Nanobody mutations against an antibiotic biosynthesis monooxygenase

The surface this nanobody covers combines a helical stretch carrying glutamines and arginines, an adjoining loop, and strands that offer hydrophobic side chains. It belongs to an antibiotic biosynthesis monooxygenase from a Dehalococcoidia bacterium. All the structures and outcomes below are model predictions, and none has been checked at the bench.

Target sequence: MIVLIANLKVTEGKGNDVIEAFKEVVPKIRQDPGTVAYNILQAADDPDKITVYEKYENLEALQYHGQTEHFREFGRSTRDLFAGRAEITRYEEVV

Starting nanobody: EVQLQESGGGLVQAGGSLRLSCAASGRTFLISAMGWFRQAPGKEREFVAEILLVGGKTYYADSVKGRFTISRDNAKNTVYLQMNSLKPEDTAVYYCAAGYAGYGEYDYWGQGTQVTVSS

Here is the predicted structure of the unmutated complex.
């Protein structure tokens, strides 16, 4: 199992726009082969603080997710909602 | 971060061939596709070729179809651009690029390698 935590660099004031864009794409992402979980978290006290929890069966499933047309289109359509690249950490699920 | 290292550029006669290489290192779980772009002096950078890292599907600009082939060595995180039947108009700096498609097109770029095709 591969687990990623992605802390997004959201443009100030755009957090809710990011959430709306994710609502459209997440159902498609969850259907990708080997995607186990894909959850969008918005901080209760900061609408611009958004984290993505991602879980994949293996590295191939993660790479497949990144090359799907729906995820590439999401990236193109949301380019102006982000102030930089996400901070992504890979975890091992230990319990 | 992902580092990209190009090699294989040089001077070649028209009708000749060159093979470019690009090795990816670092946090390579951050990339899903690798490709090549080129930029001639005074022109905008243009797409040349792309390979998807799962399944190996390839895409080419019309100007290079049938002459250029992109391929990948899965064991080495390395992509190649085989350039055959080279023309003077292929003269450019060739850049390797790689991306994690969900946050834009290509996030990581090499420094470029010069290809010069003499007539």
């Amino acid at each position: 199992m591969i687990v990623l935590i992605a802390n997004l660099k959201v443009t100030e004031g755009k957090g809710n726009d990011v959430i709306e864009a994710f609502k459209e794409v997440v159902p498609k992402i969850r259907q990708d082969p080997g995607t186990v979980a894909y959850n969008i978290l918005q901080a209760a006290d900061d609408p611009d603080k958004i984290t993505v929890y991602e879980k994949y069966e293996n590295l191939e499933a993660l790479q497949y997710h990144g090359q799907t047309e729906h995820f590439r289109e999401f990236g193109r359509s949301t380019r102006d909602l982000f102030a930089g690249r996400a901070e992504i950490t890979r975890y091992e699920e230990v319990v | 971060e992902v580092q990209l290292q190009e090699s294989g550029g040089g001077l070649v006669q028209a009708g000749g061939s060159l093979r470019l290489s690009c090795a990816a290192s670092g946090r390579t779980f951050l990339i899903s596709a690798m490709g090549w772009f080129r930029q001639a002096p005074g022109k905008e950078r243009e797409f040349v070729a792309e390979i998807l890292l799962v399944g190996g599907k390839t895409y080419y600009a019309d100007s290079v179809k049938g002459r250029f082939t992109i391929s990948r060595d899965n064991a080495k995180n390395t992509v190649y651009l085989q350039m055959n039947s080279l023309k003077p108009e292929d003269t450019a700096v060739y850049y390797c690029a790689a991306g994690y498609a969900g946050y834009g097109e290509y996030d990581y770029w090499g420094q470029g390698t010069q290809v010069t095709v003499s007539s």

Numbering runs sequentially along each chain, with no antibody scheme applied. At the start, the nanobody's CDR1 spans the strands and the helical surface, CDR2 sits around target Q67, and CDR3 reaches toward target R79 and R85. Each mutant is built on and compared with the parent sequence, meaning the best design up to that point.

1. Y100S/Y103W/E105D, all in CDR3, scores above the starting design and becomes the parent sequence. Binder Y103 has no stable partner, whereas W103 rests against target L8, F82 and A86. S100 gives up the tyrosine's packing against target G66 and F71, and D105 keeps the salt bridge to target R79. A large indole reaching a hydrophobic patch is a plausible source of the gain, but the three mutations are not separated.

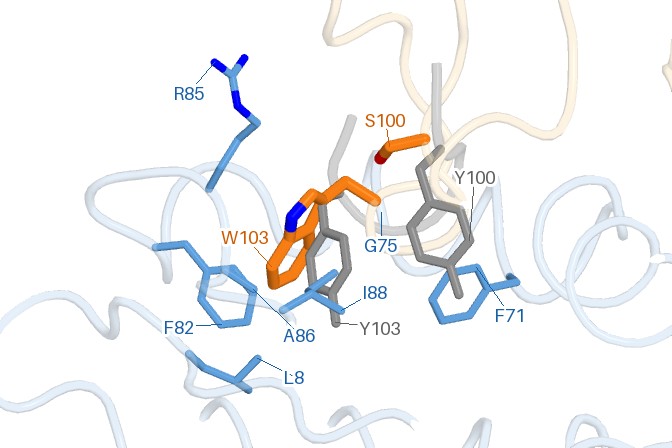
Y103W and Y100S near target L8, F71, F82 and A86, with old side chains in gray, new ones in orange and target residues in blue. Dashes in these pictures mark polar contacts in a single prediction; the text counts only contacts that most of the models share.

2. R27S/I31K/Y108G is predicted to impair binding severely. In the parent sequence, binder R27 hydrogen-bonds to the backbone of target I88, I31 grazes target Q63, and Y108 lies against target R85. The mutant has no reliable bound pose. Shortening two contacting side chains could be responsible, as could bringing a lysine to an arginine-rich surface.

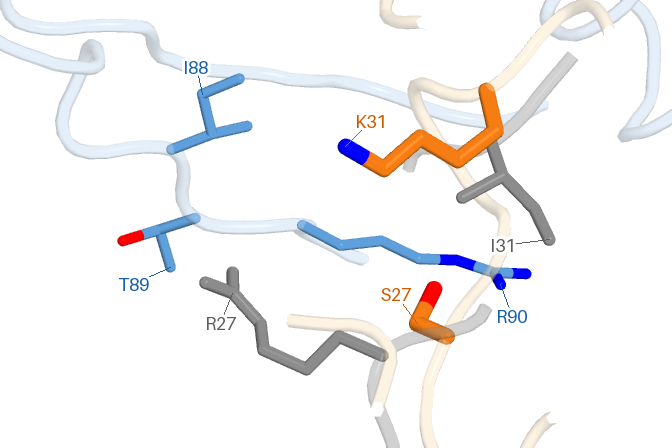
R27S and I31K laid onto the parent pose, with target I88, T89 and R90.

3. S32T/A101D/Y108N scores far below the parent sequence. Binder S32 normally nestles against target Q63, G66 and Q67 and hydrogen-bonds to the G66 backbone, while A101 lightly touches target L62, H65, G66 and F71. A branched threonine or a charged aspartate may fit poorly here, and N108 lacks the ring that meets target R85. With no trustworthy pose for the mutant, these remain guesses.

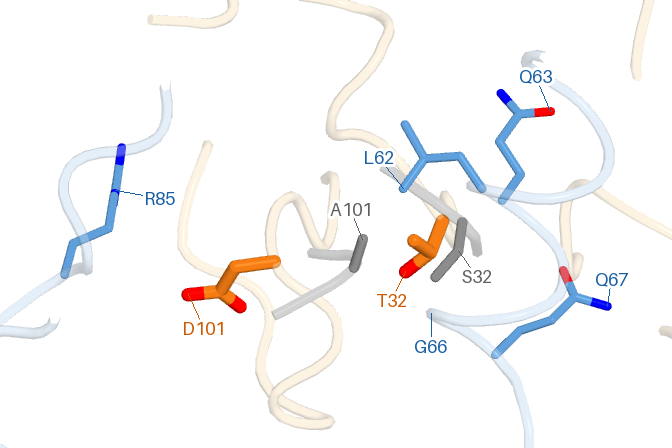
S32T and A101D with target L62, Q63, G66 and Q67.

4. With L30Y/S32Q/A101P, predicted binding is sharply reduced, and the nanobody cannot be placed with confidence. The mutations enlarge binder L30, which contacts target I88, and binder S32, which sits close to the helix backbone. Proline also restricts the shapes CDR3 can adopt. Crowding or a distorted loop could each explain the loss.

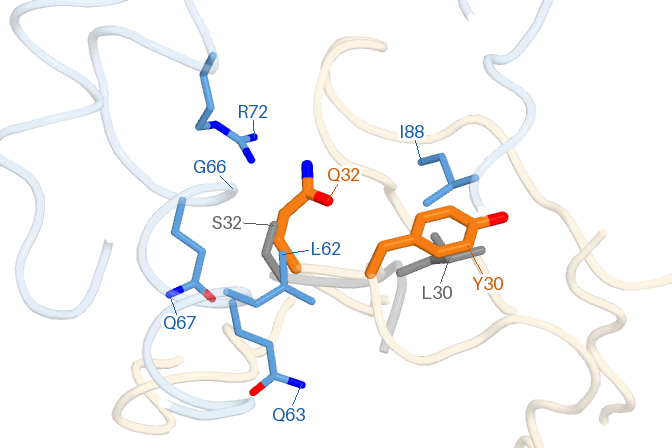
S32Q and L30Y with target Q63, G66, Q67 and I88.

5. G104D leaves predicted binding essentially unchanged and is not kept. Binder G104 only skims target F71, R72 and R76, while the aspartate forms a salt bridge with target R79. Its neighbor D105, however, leaves R79 for target R72 and R76. The ion pairs rearrange without a net benefit, perhaps because the cost of taking charges out of water offsets their attraction.

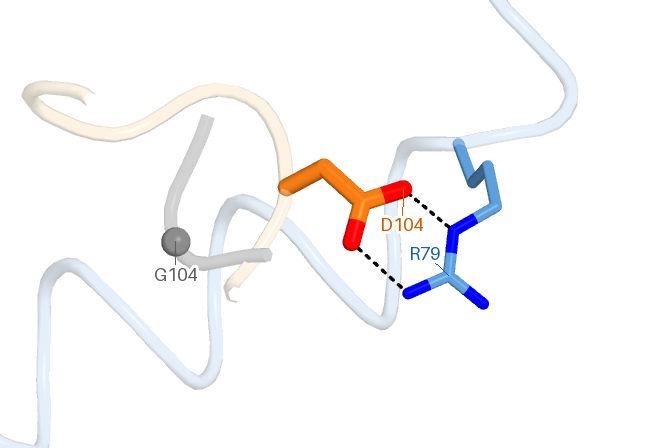
G104D and target R79, with the parent nanobody laid onto the mutant's pose.

6. F29H underperforms the parent sequence in silico. In CDR1, F29 packs against target L4, L62 and R90, linking the strands to a helix. Histidine retains only the R90 contact. The smaller, more polar ring is probably a poorer partner for the two leucines.

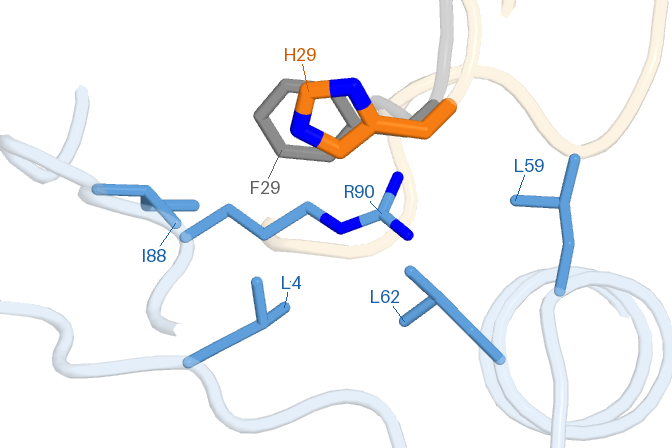
F29H among target L4, L59, L62, I88 and R90.

7. L52V/G104R/D107F is far inferior by the score and yields no dependable complex. In the parent sequence, binder L52 leans on target Q67, and D107 both packs against target R85 and makes a backbone hydrogen bond to it. Removing an acid while adding an arginine makes CDR3 more positive beside a basic surface. That may matter, but so may the shorter reach of valine.

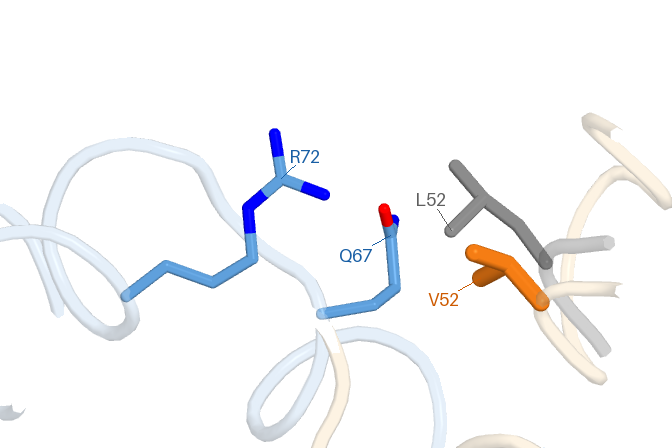
L52V beside target Q67 and R72.

8. G104R alone scores about level with the parent sequence, so the glycine stays. The arginine lies against target G84 in the loop, replacing the glycine's faint helical contacts. Position 104 thus accepts either charge without profit. The previous mutant's loss presumably involves L52V, D107F or the combination of mutations.

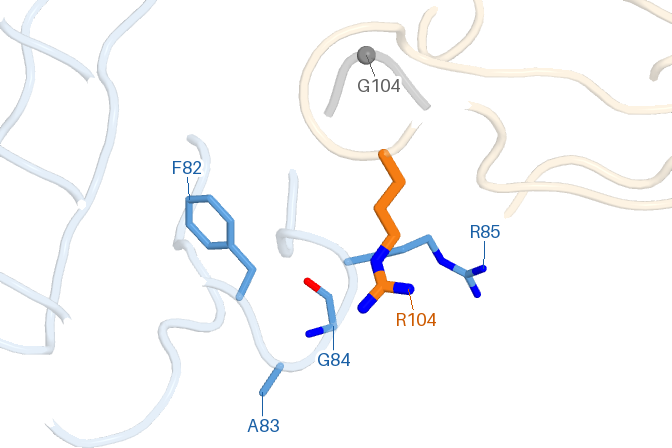
G104R near target F82, A83, G84 and R85, with the parent nanobody laid onto the mutant's pose.

9. L30W is predicted to impair binding. Both leucine and tryptophan at this CDR1 position pack against target I88, so the extra bulk finds no new partner. The contacts alone do not explain the drop.

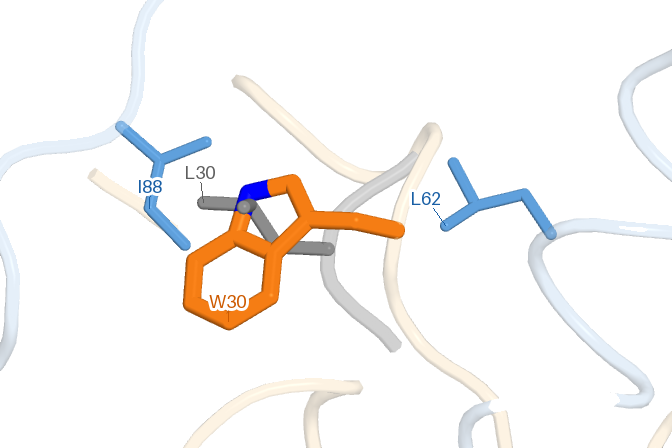
L30W beside target L62 and I88.

10. R27V/S32L/W103Y underperforms by a wide margin in silico, and no convincing pose emerges. Valine and leucine have no side-chain groups to replace the hydrogen bonds from binder R27 and S32 to the backbones of target I88 and G66. Tyrosine also offers less surface than W103 does to target L8, F82 and A86. All three sites change together, so the blame cannot be divided.

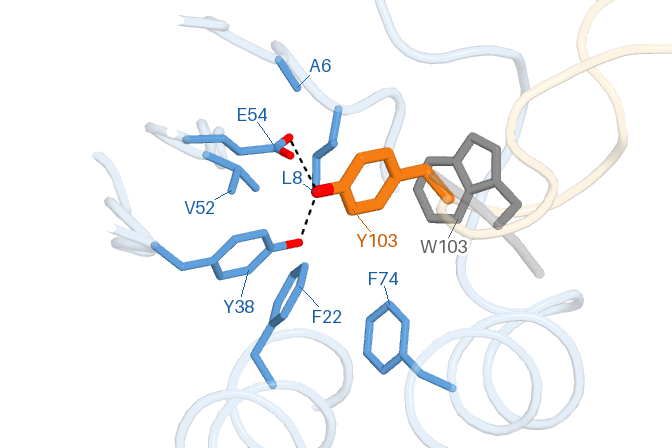
W103Y with target A6, L8, F22, Y38 and F74.

11. S32W/A33V/Y106F scores below the parent sequence. Binder W32 still packs against target Q63, G66 and Q67 and reaches R72, but the serine's hydrogen bond to the G66 backbone is gone. V33 and F106 lose their predecessors' slight contact with target R72. Elsewhere, binder W103 gains target G84 and R85, while F29 loses target L62. The added packing apparently does not repay what is lost.

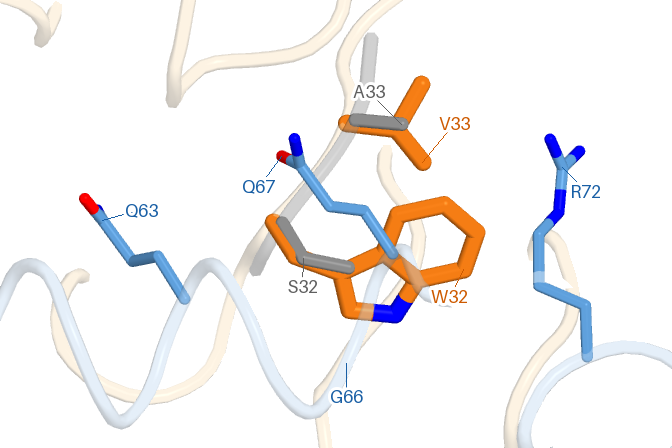
S32W and A33V with target Q63, G66, Q67 and R72.

12. For R27M/I31N/S32G, all in CDR1, predicted binding is greatly reduced. The mutant's placement is too uncertain to read contacts from. Methionine and glycine cannot supply the side-chain hydrogen bonds to target I88 and G66, and glycine may also loosen the loop. The effect of asparagine near target Q63 cannot be separated from these.

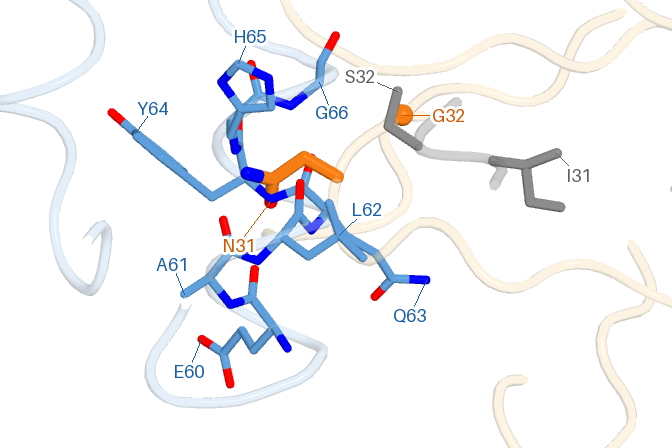
S32G and I31N laid onto the parent pose, along target E60 through G66.

13. F29R scores far below the parent sequence and leaves no credible bound model. A flexible cation replaces the ring that sits against target L4, L62 and R90. It would face both nonpolar leucines and a like charge, a likely reason why it fares worse than histidine.

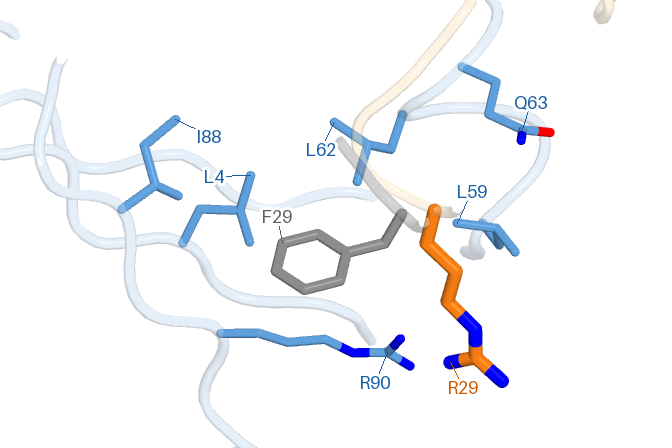
F29R laid onto the parent pose, among target L4, L59, L62, I88 and R90.

14. A101G is predicted to improve binding and joins the parent sequence. Light contacts with target L62, H65, G66 and F71 give way to equally light ones with G66, F71, R72 and G75. The more visible change is nearby, where binder W103 gains packing against target R79, G84 and R85 and D105 loses its salt bridge to R79. Removing the methyl group, or freeing the backbone, may let CDR3 settle more comfortably.

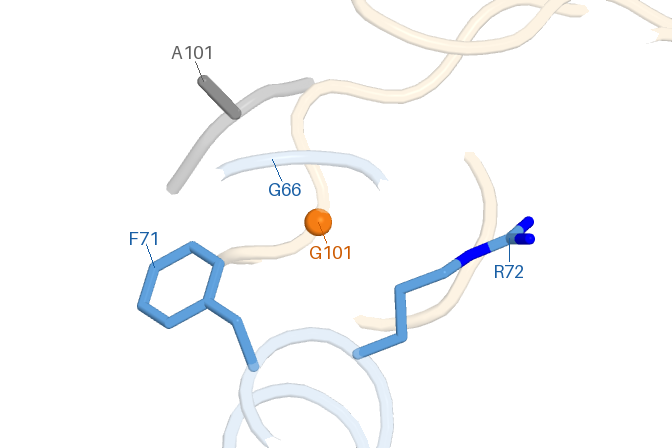
A101G near target G66, F71 and R72, with the parent nanobody laid onto the mutant's pose.

15. F29L is much inferior by the score to the updated parent sequence, and its pose is unreliable. Leucine keeps the position nonpolar, so hydrophobicity alone seems insufficient beside target L4, L62 and R90. Together with the histidine and arginine results, this suggests that the site prefers a ring that is large, flat and nonpolar.

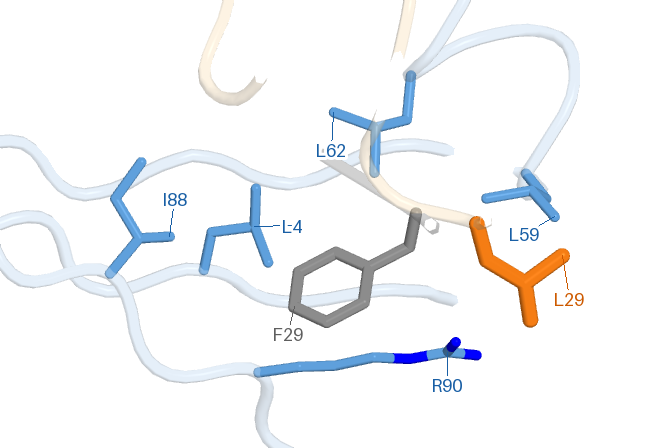
F29L with target L4, L59, L62, I88 and R90.

16. V54L, in CDR2, underperforms heavily in silico. Valine packs against target E60, Q63, Y64 and Q67. Leucine keeps the backbone hydrogen bond to Q67 but packs only against E60 and Y64. Binder S32 also loses target Q67, and W103 loses target R79 and G84, although D105 regains its R79 salt bridge. The longer, differently branched side chain seems to disturb the seating of the other loops.

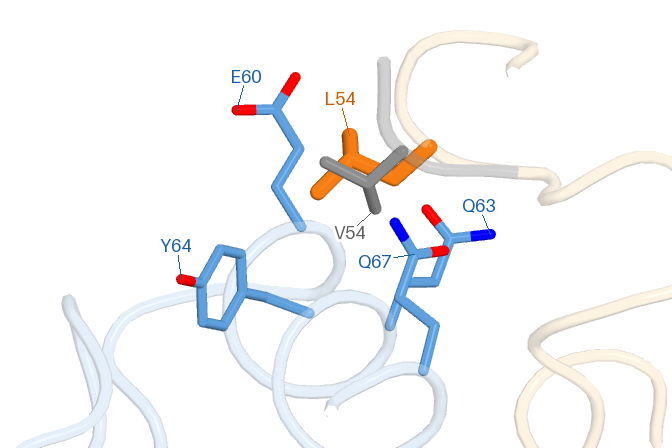
V54L against target E60, Q63, Y64 and Q67.

17. T28Q/E50Y/Y108D is predicted to impair binding strongly. Binder D108 forms a salt bridge with target R85 in place of the tyrosine's packing, but Y50 sacrifices the salt bridge to target R72, and Q28 loses a faint contact with target Q63. The nanobody shifts, costing L53 its backbone hydrogen bond to target Q67 and W103 its contacts with target G84 and R85. Which mutation drives the shift is unclear.

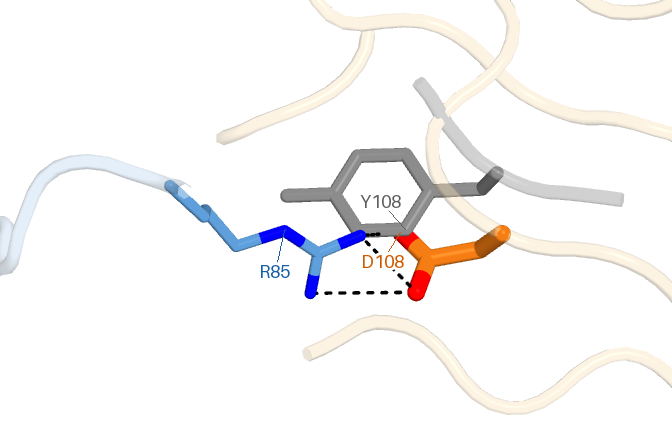
Y108D beside target R85.

18. A33F outperforms the parent sequence in silico and is carried forward. Alanine scarcely reaches target R72, whereas phenylalanine packs against both Q67 and R72, whose long side chains can lie along an aromatic face. Binder S32 moves its hydrogen bond from the backbone of target G66 to that of Q63, and G104 gains a backbone-to-backbone hydrogen bond with target G75. The ring appears to fill unused space.

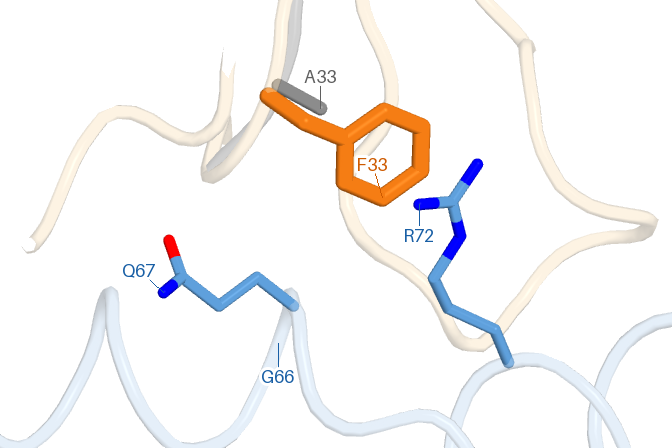
A33F with target G66, Q67 and R72.

The best design overall is A33F/Y100S/A101G/Y103W/E105D. It scores far above the starting nanobody, and its interface is modelled with confidence.

Final nanobody: EVQLQESGGGLVQAGGSLRLSCAASGRTFLISFMGWFRQAPGKEREFVAEILLVGGKTYYADSVKGRFTISRDNAKNTVYLQMNSLKPEDTAVYYCAAGSGGWGDYDYWGQGTQVTVSS

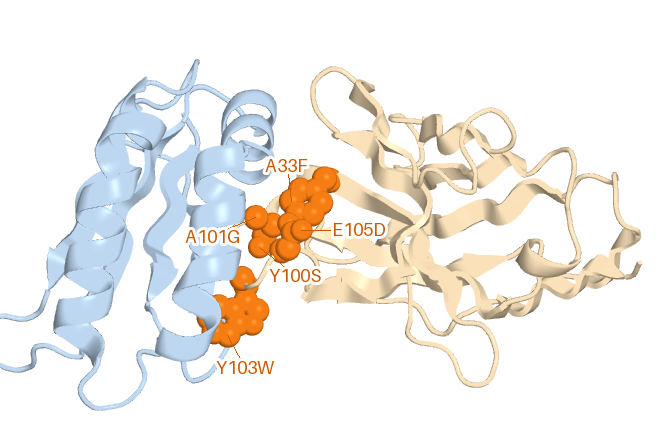
The whole final complex, with the target in pale blue, the nanobody in pale orange and the side chains that differ from the start as orange spheres.

On the target's strands, the predictions favor phenylalanine at binder position 29, against target L4 and R90, and leucine over tryptophan at 30, against target I88. On the helical surface, they favor a compact valine at 54 and phenylalanine at 33, with glycine at 101 in CDR3. Each of these preferences rests on single mutations.

Other features are supported only by contacts and combined mutations. Binder W103 provides a broad aromatic surface for target F82, G84 and R85, while R27 and S32 hydrogen-bond to the target backbone. The acids E50 and D105 pair with target R72, D105 also reaches target R76, and D107 and Y108 engage target R85.

The predictions argue against polar, charged or aliphatic replacements for binder F29, extra bulk at 30 or 54, and removing the hydrogen-bonding side chains at 27 and 32 together. Adding either charge at 104 brings no computed benefit. Despite the target's many arginines, the modelled gains appear to come more from a closer fit than from added charge.